# A nanobody against a DUF3189 protein

A phenylalanine, flanked by a second phenylalanine and a methionine, marks a greasy strand of the DUF3189 family protein from Alkaliphilus. Our starting nanobody covers it with two aromatic framework residues. Every structure here, and every gain, loss or tie, is a computational estimate rather than a measurement.

Target: MKYIYVFKKNDYAALLAAYIHLKMDYKHIKTKAIEPMKLFFMGIDHKLNEVYIIKSSCKIKILINILNGLATIFNHSIIIINLSKYDSFFYRINKKELNRSINKRMLEWRL

Starting nanobody: DVQLVESGGGLVQPGGSLRLSCAASESTLGGYMFAWYRQGPGEQRELVAVIFTDGSTRYADSVKGRFTISRDNAKNMVYLLMSNLRPEDTAVYYCNRNGFTPWGQGTQVTVSS

Computed backbone of the complex, before any changes:
Amino acid sequence: MKYIYVFKKNDYAALLAAYIHLKMDYKHIKTKAIEPMKLFFMGIDHKLNEVYIIKSSCKIKILINILNGLATIFNHSIIIINLSKYDSFFYRINKKELNRSINKRMLEWRL
Amino acid sequence: DVQLVESGGGLVQPGGSLRLSCAASESTLGGYMFAWYRQGPGEQRELVAVIFTDGSTRYADSVKGRFTISRDNAKNMVYLLMSNLRPEDTAVYYCNRNGFTPWGQGTQVTVSS
């Protein structure tokens, strides 16, 4: 299975979501500028799922359609996690609330 | 930023053995899962072997029983011991860890009679 986290503005949220998914220590994430429209491999989880992030330069719906189309062509099983909720100014400045919201989604998503 | 450098590749005959090495630029191996991947000509990169933080290992079915992943945290090294090599093992081999870590250049393994 391939998990693809899509986002537009909040590079930190994307890194945080991937780190939480991969059971990595996320207390000291260095935020790096992420090149748009490039699929970045973040690692493999304990169930051997692949984890990717991709920053959109276009509307998120367009990127999601592209990724689903590619998955169909190459017969890949993908799960797209849309992080655009965290592009808001509130989540960009409030890392405690960001951490709580992403951790809650990860727990629910594992179900 | 950590950098990972693969080495130990080469030309080997079928049935031969080779040990690949992955050197980390930082002494943080014990806190990370590491994996070996390979990419053959015109193919997508595929998982070969993984070593988790607790020391447990997993292998692709195609290499199970022939390849062994290990690590030496004191030397900041991860290894892939490849035995009973076959022509289909021919690929560029990469190591990586979890996190936003750049891919290295890889090391070429060629199994040919």

Numbering runs sequentially along each chain, with no antibody scheme. Each step alters the parent, the best nanobody so far.

## CDR2 and CDR3

Problem 1: What do p.Phe52Val and p.Arg58Lys do in CDR2?

Solution: They are expected to hurt badly. In the parent, Phe52 rests on target His46 and Arg58 on target Leu48. The variant has no reliable placement, perhaps because shorter side chains cover this patch poorly.

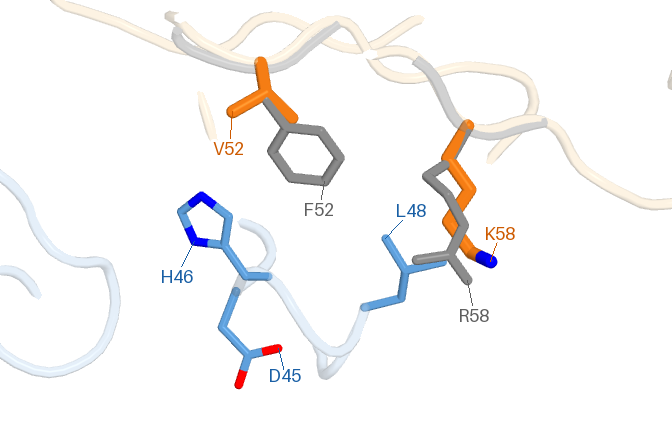
Substitutions p.Phe52Val and p.Arg58Lys, overlaid on the parent's pose near target Asp45, His46 and Leu48, with old side chains gray, new ones orange and target residues blue. Here and below, any dashes link polar atoms that lie close in one sampled model; the text follows the consensus of the predictions, so the two can differ.

Problem 2: How does p.Asn98Gly fare in CDR3?

Solution: The modelled interaction gets stronger, making this the parent. Asn98 touches target Leu22, Met24 and Gly43 and hydrogen-bonds to the Ile44 backbone; glycine only grazes Met42 and Gly43. Although binder Phe100 leaves target Met42, binder Gly31 gains a backbone bond to Asp25, Tyr32 reaches Tyr19 and Phe52 reaches Asp45. Removing the side chain may let neighbouring loops settle.

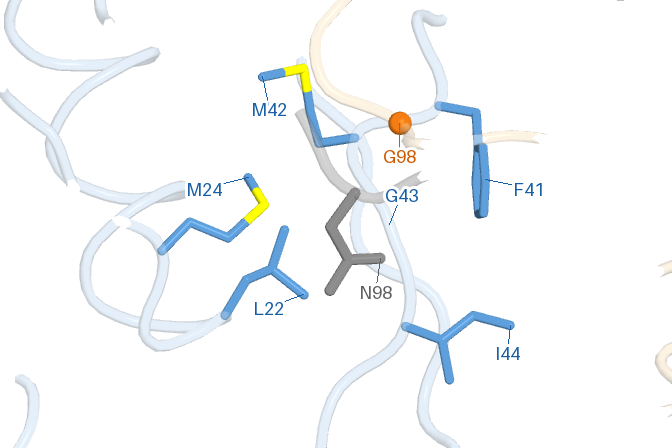
Substitution p.Asn98Gly near target Leu22, Met24 and Phe41 through Ile44.

Problem 3: What about p.Thr53Tyr with p.Gly98Val?

Solution: The pair is expected to hurt. The parent's Thr53 bonds to the target Lys23 backbone and touches Met24. With both positions enlarged, the pose becomes uncertain.

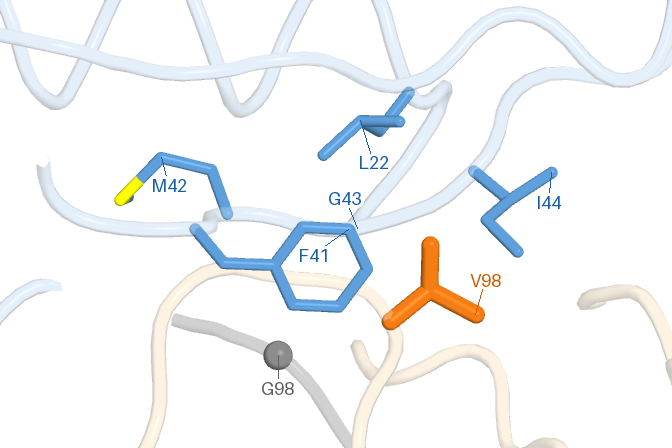
Substitution p.Gly98Val, overlaid on the parent's pose near target Leu22 and Phe41 through Ile44.

Problem 4: Does CDR3 accept p.Arg97Tyr and p.Gly98Leu?

Solution: The modelled interaction gets much weaker, with no dependable pose. Arg97 has no steady target contact to lose, so crowding by leucine is plausible, though unproven.

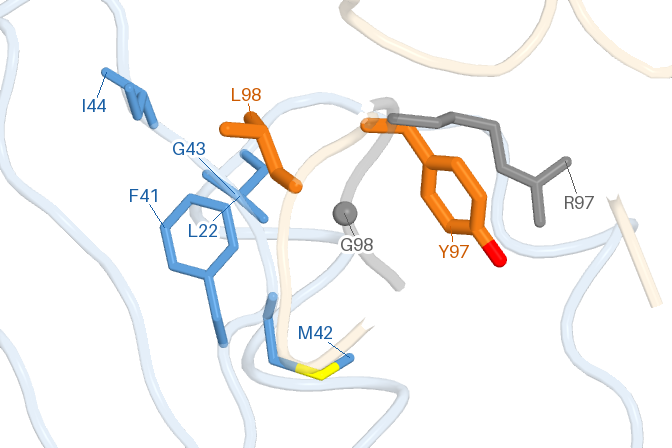
Substitutions p.Arg97Tyr and p.Gly98Leu, overlaid on the parent's pose near target Leu22 and Phe41 through Ile44.

Problem 5: What follows from p.Phe52His and p.Thr53Tyr?

Solution: They are expected to hurt greatly, leaving the placement unresolved. A more polar ring replaces the phenylalanine against target Asp45 and His46, and a bulky one replaces the threonine bonded to Lys23. Either could be responsible.

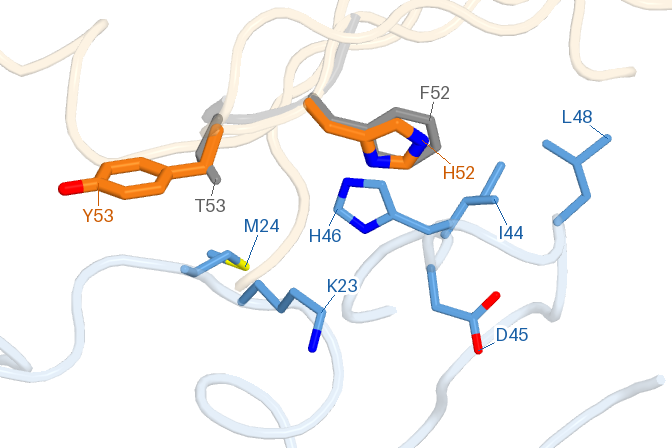
Substitutions p.Phe52His and p.Thr53Tyr near target Lys23, Met24, Asp45 and His46.

Problem 6: What does p.Gly98Arg do alone?

Solution: The modelled interaction weakens sharply, and no convincing pose emerges. A long, charged side chain probably fits poorly where glycine skims target Met42 and Gly43.

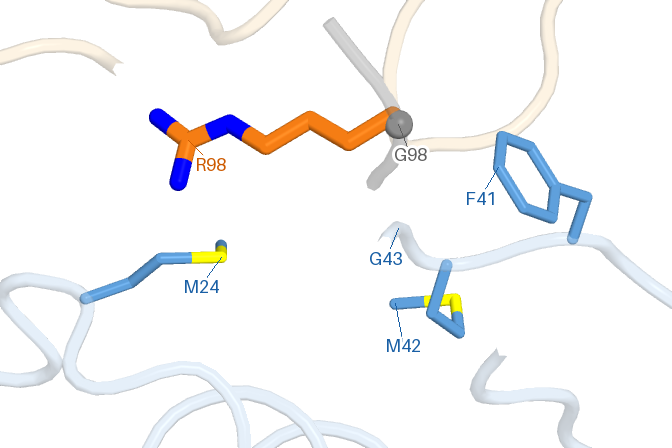
Substitution p.Gly98Arg near target Met24 and Phe41 through Gly43.

## The loops around target Met24 and Met42

Problem 7: How do p.Tyr32Val and p.Gly98Ile combine?

Solution: Together they are expected to hurt severely. The CDR1 ring lying on target Tyr19 and Met24 disappears while position 98 gains a branched side chain, and the nanobody cannot be placed reliably.

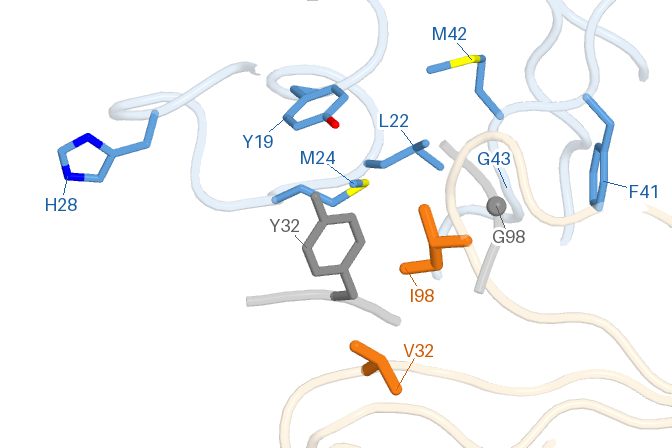
Substitutions p.Tyr32Val and p.Gly98Ile near target Tyr19, Met24, Met42 and Gly43.

Problem 8: And p.Asp54Gln with p.Gly98Leu?

Solution: The modelled interaction is far weaker, its geometry uncertain. The parent's Asp54, in CDR2, hydrogen-bonds to target His46. Leucine also features in step 4, which casts suspicion on it without clearing glutamine.

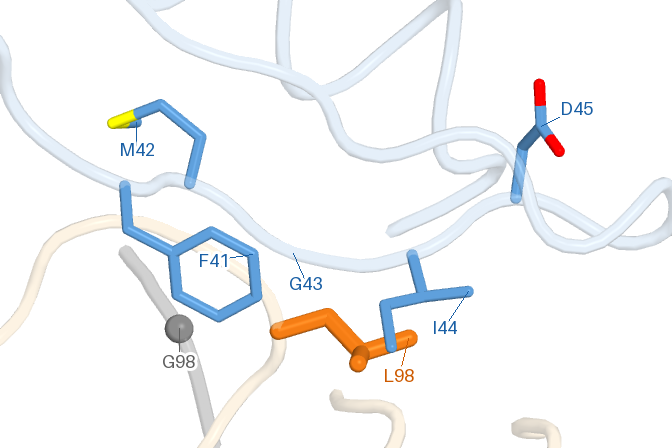
Substitution p.Gly98Leu, overlaid on the parent's pose near target Phe41 through Asp45.

Problem 9: What is the effect of p.Gly98Ser?

Solution: It is expected to hurt. Serine touches target Met24, and binder Phe100 regains Met42. However, the binder loses its Gly31 bond to Asp25, its Thr53 bond to Lys23 and its Tyr32 packing on Tyr19. Even a small side chain seems to unsettle the other loops.

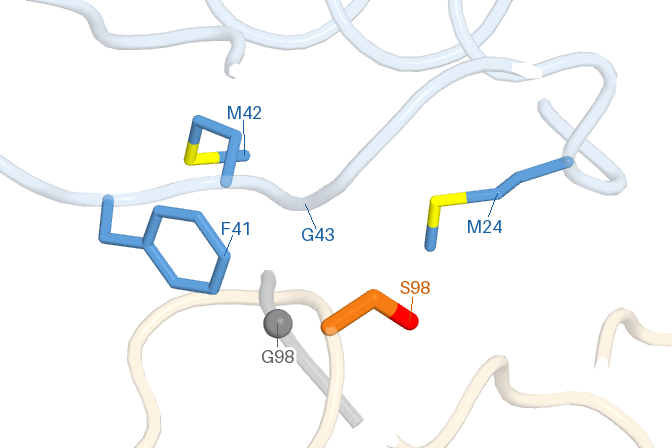
Substitution p.Gly98Ser near target Met24 and Phe41 through Gly43.

Problem 10: Do p.Gly98Thr and p.Gly99Trp suit CDR3?

Solution: The modelled interaction gets much weaker, with no trustworthy pose. The parent's Gly99 pairs backbone to backbone with target Met42, an approach that the added bulk may obstruct.

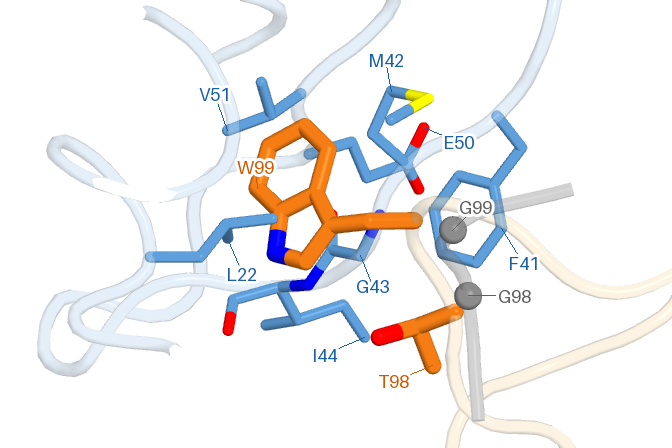
Substitutions p.Gly98Thr and p.Gly99Trp, overlaid on the parent's pose near target Leu22, Phe41 through Ile44, Glu50 and Val51.

Problem 11: What comes of p.Glu26Leu and p.Phe100Trp?

Solution: They are expected to help, and both carry forward. In CDR1, Glu26 only brushes target Lys30, and leucine has no steady partner. The larger ring at 100 keeps target Ile34 and Phe40, trading Leu15 and Ile53 for Lys32 and Met42. Binder Ser56 also gains a bond to target His46. The credit cannot be divided between the substitutions.

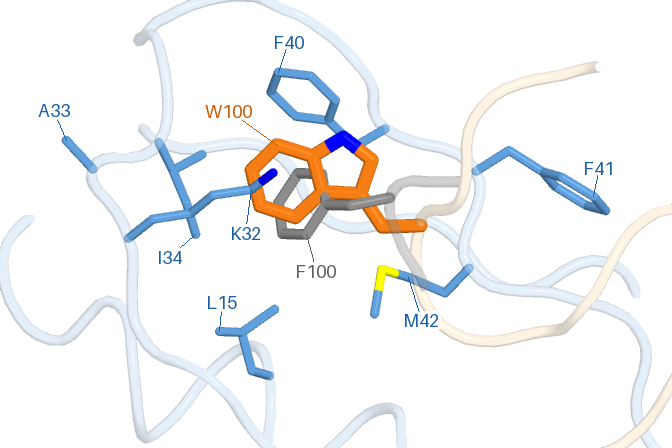
Substitution p.Phe100Trp near target Leu15, Lys32, Ile34, Phe40 and Met42.

## The His46 edge and the central strand

Problem 12: How does CDR2 respond to p.Arg58Ser?

Solution: The modelled interaction gets weaker. Serine still touches target Leu48 but lacks arginine's bond to the His46 backbone, probably for want of reach. Framework Tyr37 gains target Glu50 and binder Asn96 gains Phe41, but CDR1 loses contacts with Tyr19, Met24 and Asp25.

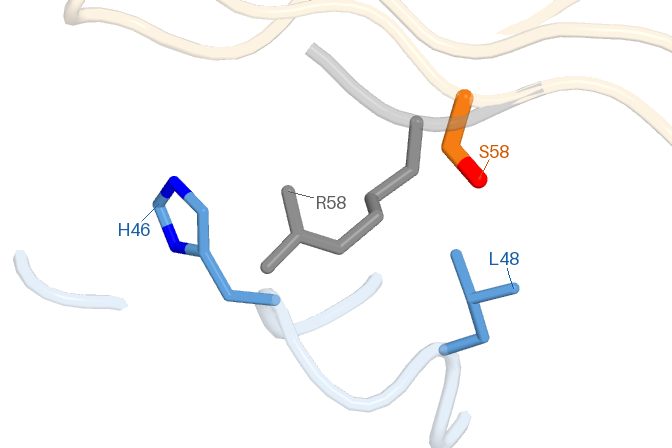
Substitution p.Arg58Ser near target His46 and Leu48.

Problem 13: What does p.Gly98Arg do in this parent?

Solution: It is expected to hurt badly again. Glycine here grazes target Met24 and Met42; with arginine there is no credible pose.

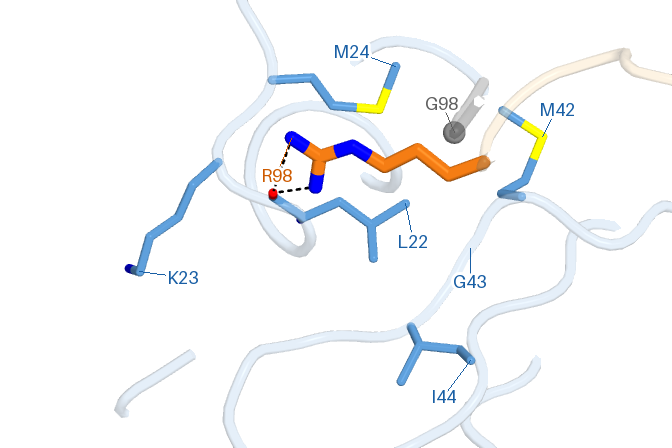
Substitution p.Gly98Arg near target Leu22 through Met24 and Met42 through Ile44.

Problem 14: And p.Gly98Ser in the same background?

Solution: This time the modelled interaction gets far weaker. Serine again meets target Met24, while binder Gly31, Tyr32 and Met33 lose Asp25, Tyr19 and Met24 respectively. One local contact apparently costs much of CDR1's grip.

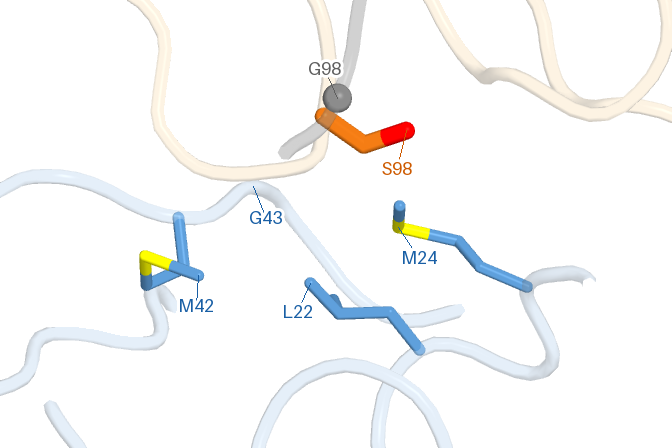
Substitution p.Gly98Ser near target Leu22, Met24, Met42 and Gly43.

Problem 15: What happens with p.Met33Asn and p.Gly99Val?

Solution: The pair is expected to help and joins the parent. Asn33 keeps methionine's contact with target Met24, gives up Gly43 and bonds to the Leu22 backbone. Val99 retains the Met42 backbone bond, adds one to Phe41, and packs against Tyr19 and Met42. Valine's liking for extended backbones may suit this pairing, though either substitution could drive the gain.

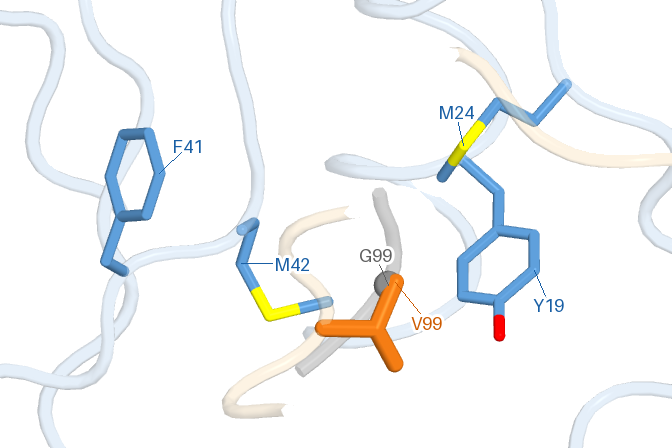
Substitution p.Gly99Val near target Tyr19, Met24, Phe41 and Met42.

Problem 16: Does p.Tyr59Arg matter in CDR2?

Solution: The modelled interaction is essentially unchanged, so the parent stays. Both residues merely brush target Leu48, suggesting a peripheral position.

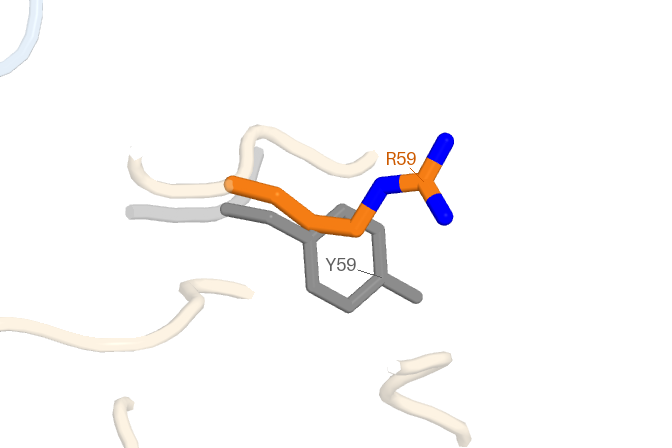
Substitution p.Tyr59Arg, with no target residue near enough to draw.

## CDR1 and CDR3

Problem 17: What does p.Tyr32Leu change?

Solution: It is expected to hurt. Both side chains touch target Tyr19 and Met24, so the contacts offer no explanation. A flat ring may simply fit better.

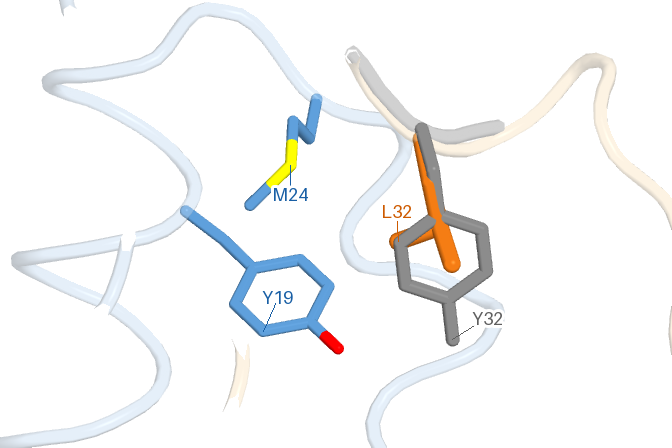
Substitution p.Tyr32Leu near target Tyr19 and Met24.

Problem 18: How does p.Gly98Gln fare?

Solution: The modelled interaction weakens greatly. Glutamine packs against target Gly43 and Ile44 and bonds to the Ile44 backbone, while binder Val99 picks up Met24. Yet target Phe41 loses both binder Tyr37's packing and Val99's backbone bond, which apparently matter more.

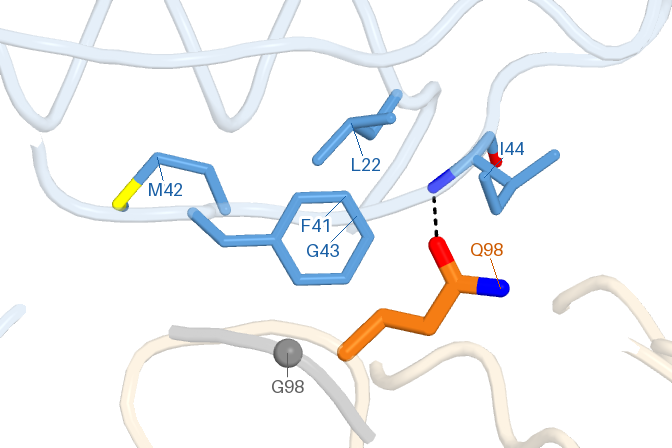
Substitution p.Gly98Gln near target Leu22 and Phe41 through Ile44.

Problem 19: What about p.Gly31Tyr with p.Trp100Phe?

Solution: They are expected to help, and both are kept. Position 31 trades its backbone bond with target Asp25 for ring packing on His28. Phe100 touches the same target residues as tryptophan (Leu15, Lys32, Ile34, Phe40 and Met42) but lacks its backbone bond to Phe41. Binder Tyr37 gains target Ile44, while binder Thr53 leaves Met24. Neither substitution is tested alone.

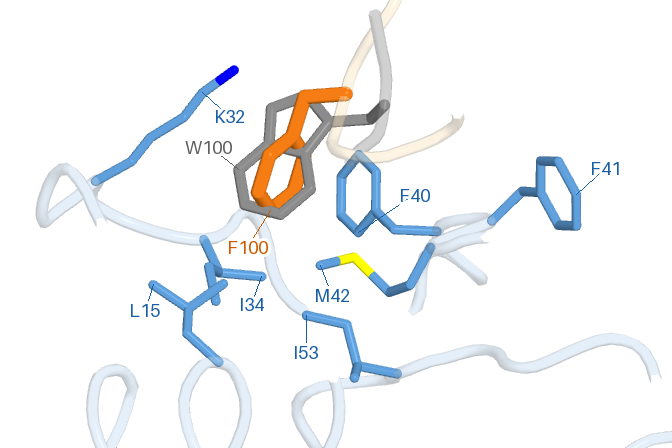
Substitution p.Trp100Phe near target Leu15, Lys32, Ile34, Phe40 and Met42.

## What this target wants

The best design, from step 19, carries p.Glu26Leu, p.Gly31Tyr, p.Met33Asn, p.Asn98Gly and p.Gly99Val. Its modelled interaction is far stronger than the starting one, with a confidently predicted interface.

Final nanobody: DVQLVESGGGLVQPGGSLRLSCAASLSTLGYYNFAWYRQGPGEQRELVAVIFTDGSTRYADSVKGRFTISRDNAKNMVYLLMSNLRPEDTAVYYCNRGVFTPWGQGTQVTVSS

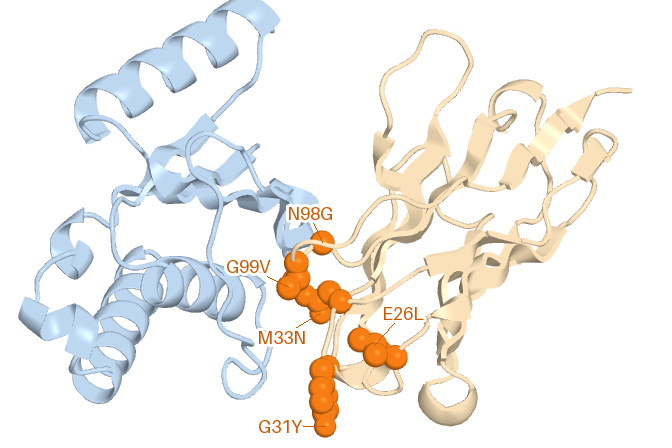
The final complex, with the target pale blue, the binder pale orange and side chains differing from the start as orange spheres.

The predictions favor a CDR3 running close along the target strand: glycine at 98, a compact hydrophobic valine at 99 pairing with the Phe41 and Met42 backbone, and an aromatic ring at 100 against Leu15, Ile34 and Phe40. Phenylalanine and tryptophan both appear there in improved designs.

In CDR1 they favor Tyr32 against target Tyr19 and Met24. Binder Tyr31 on His28 and Asn33 bonding to Leu22 also look useful, although, like Val99, each arrives with another substitution. Binder Phe52 and the long, hydrogen-bonding Arg58 hold the target's His46 edge, while nonpolar surfaces of binder Tyr37, Leu47 and Val50 cover Phe41, Ile44 and Leu48.

The predictions argue against shortening binder Tyr32 or Arg58 and, most consistently, against any tested side chain at 98, even one that makes new contacts of its own.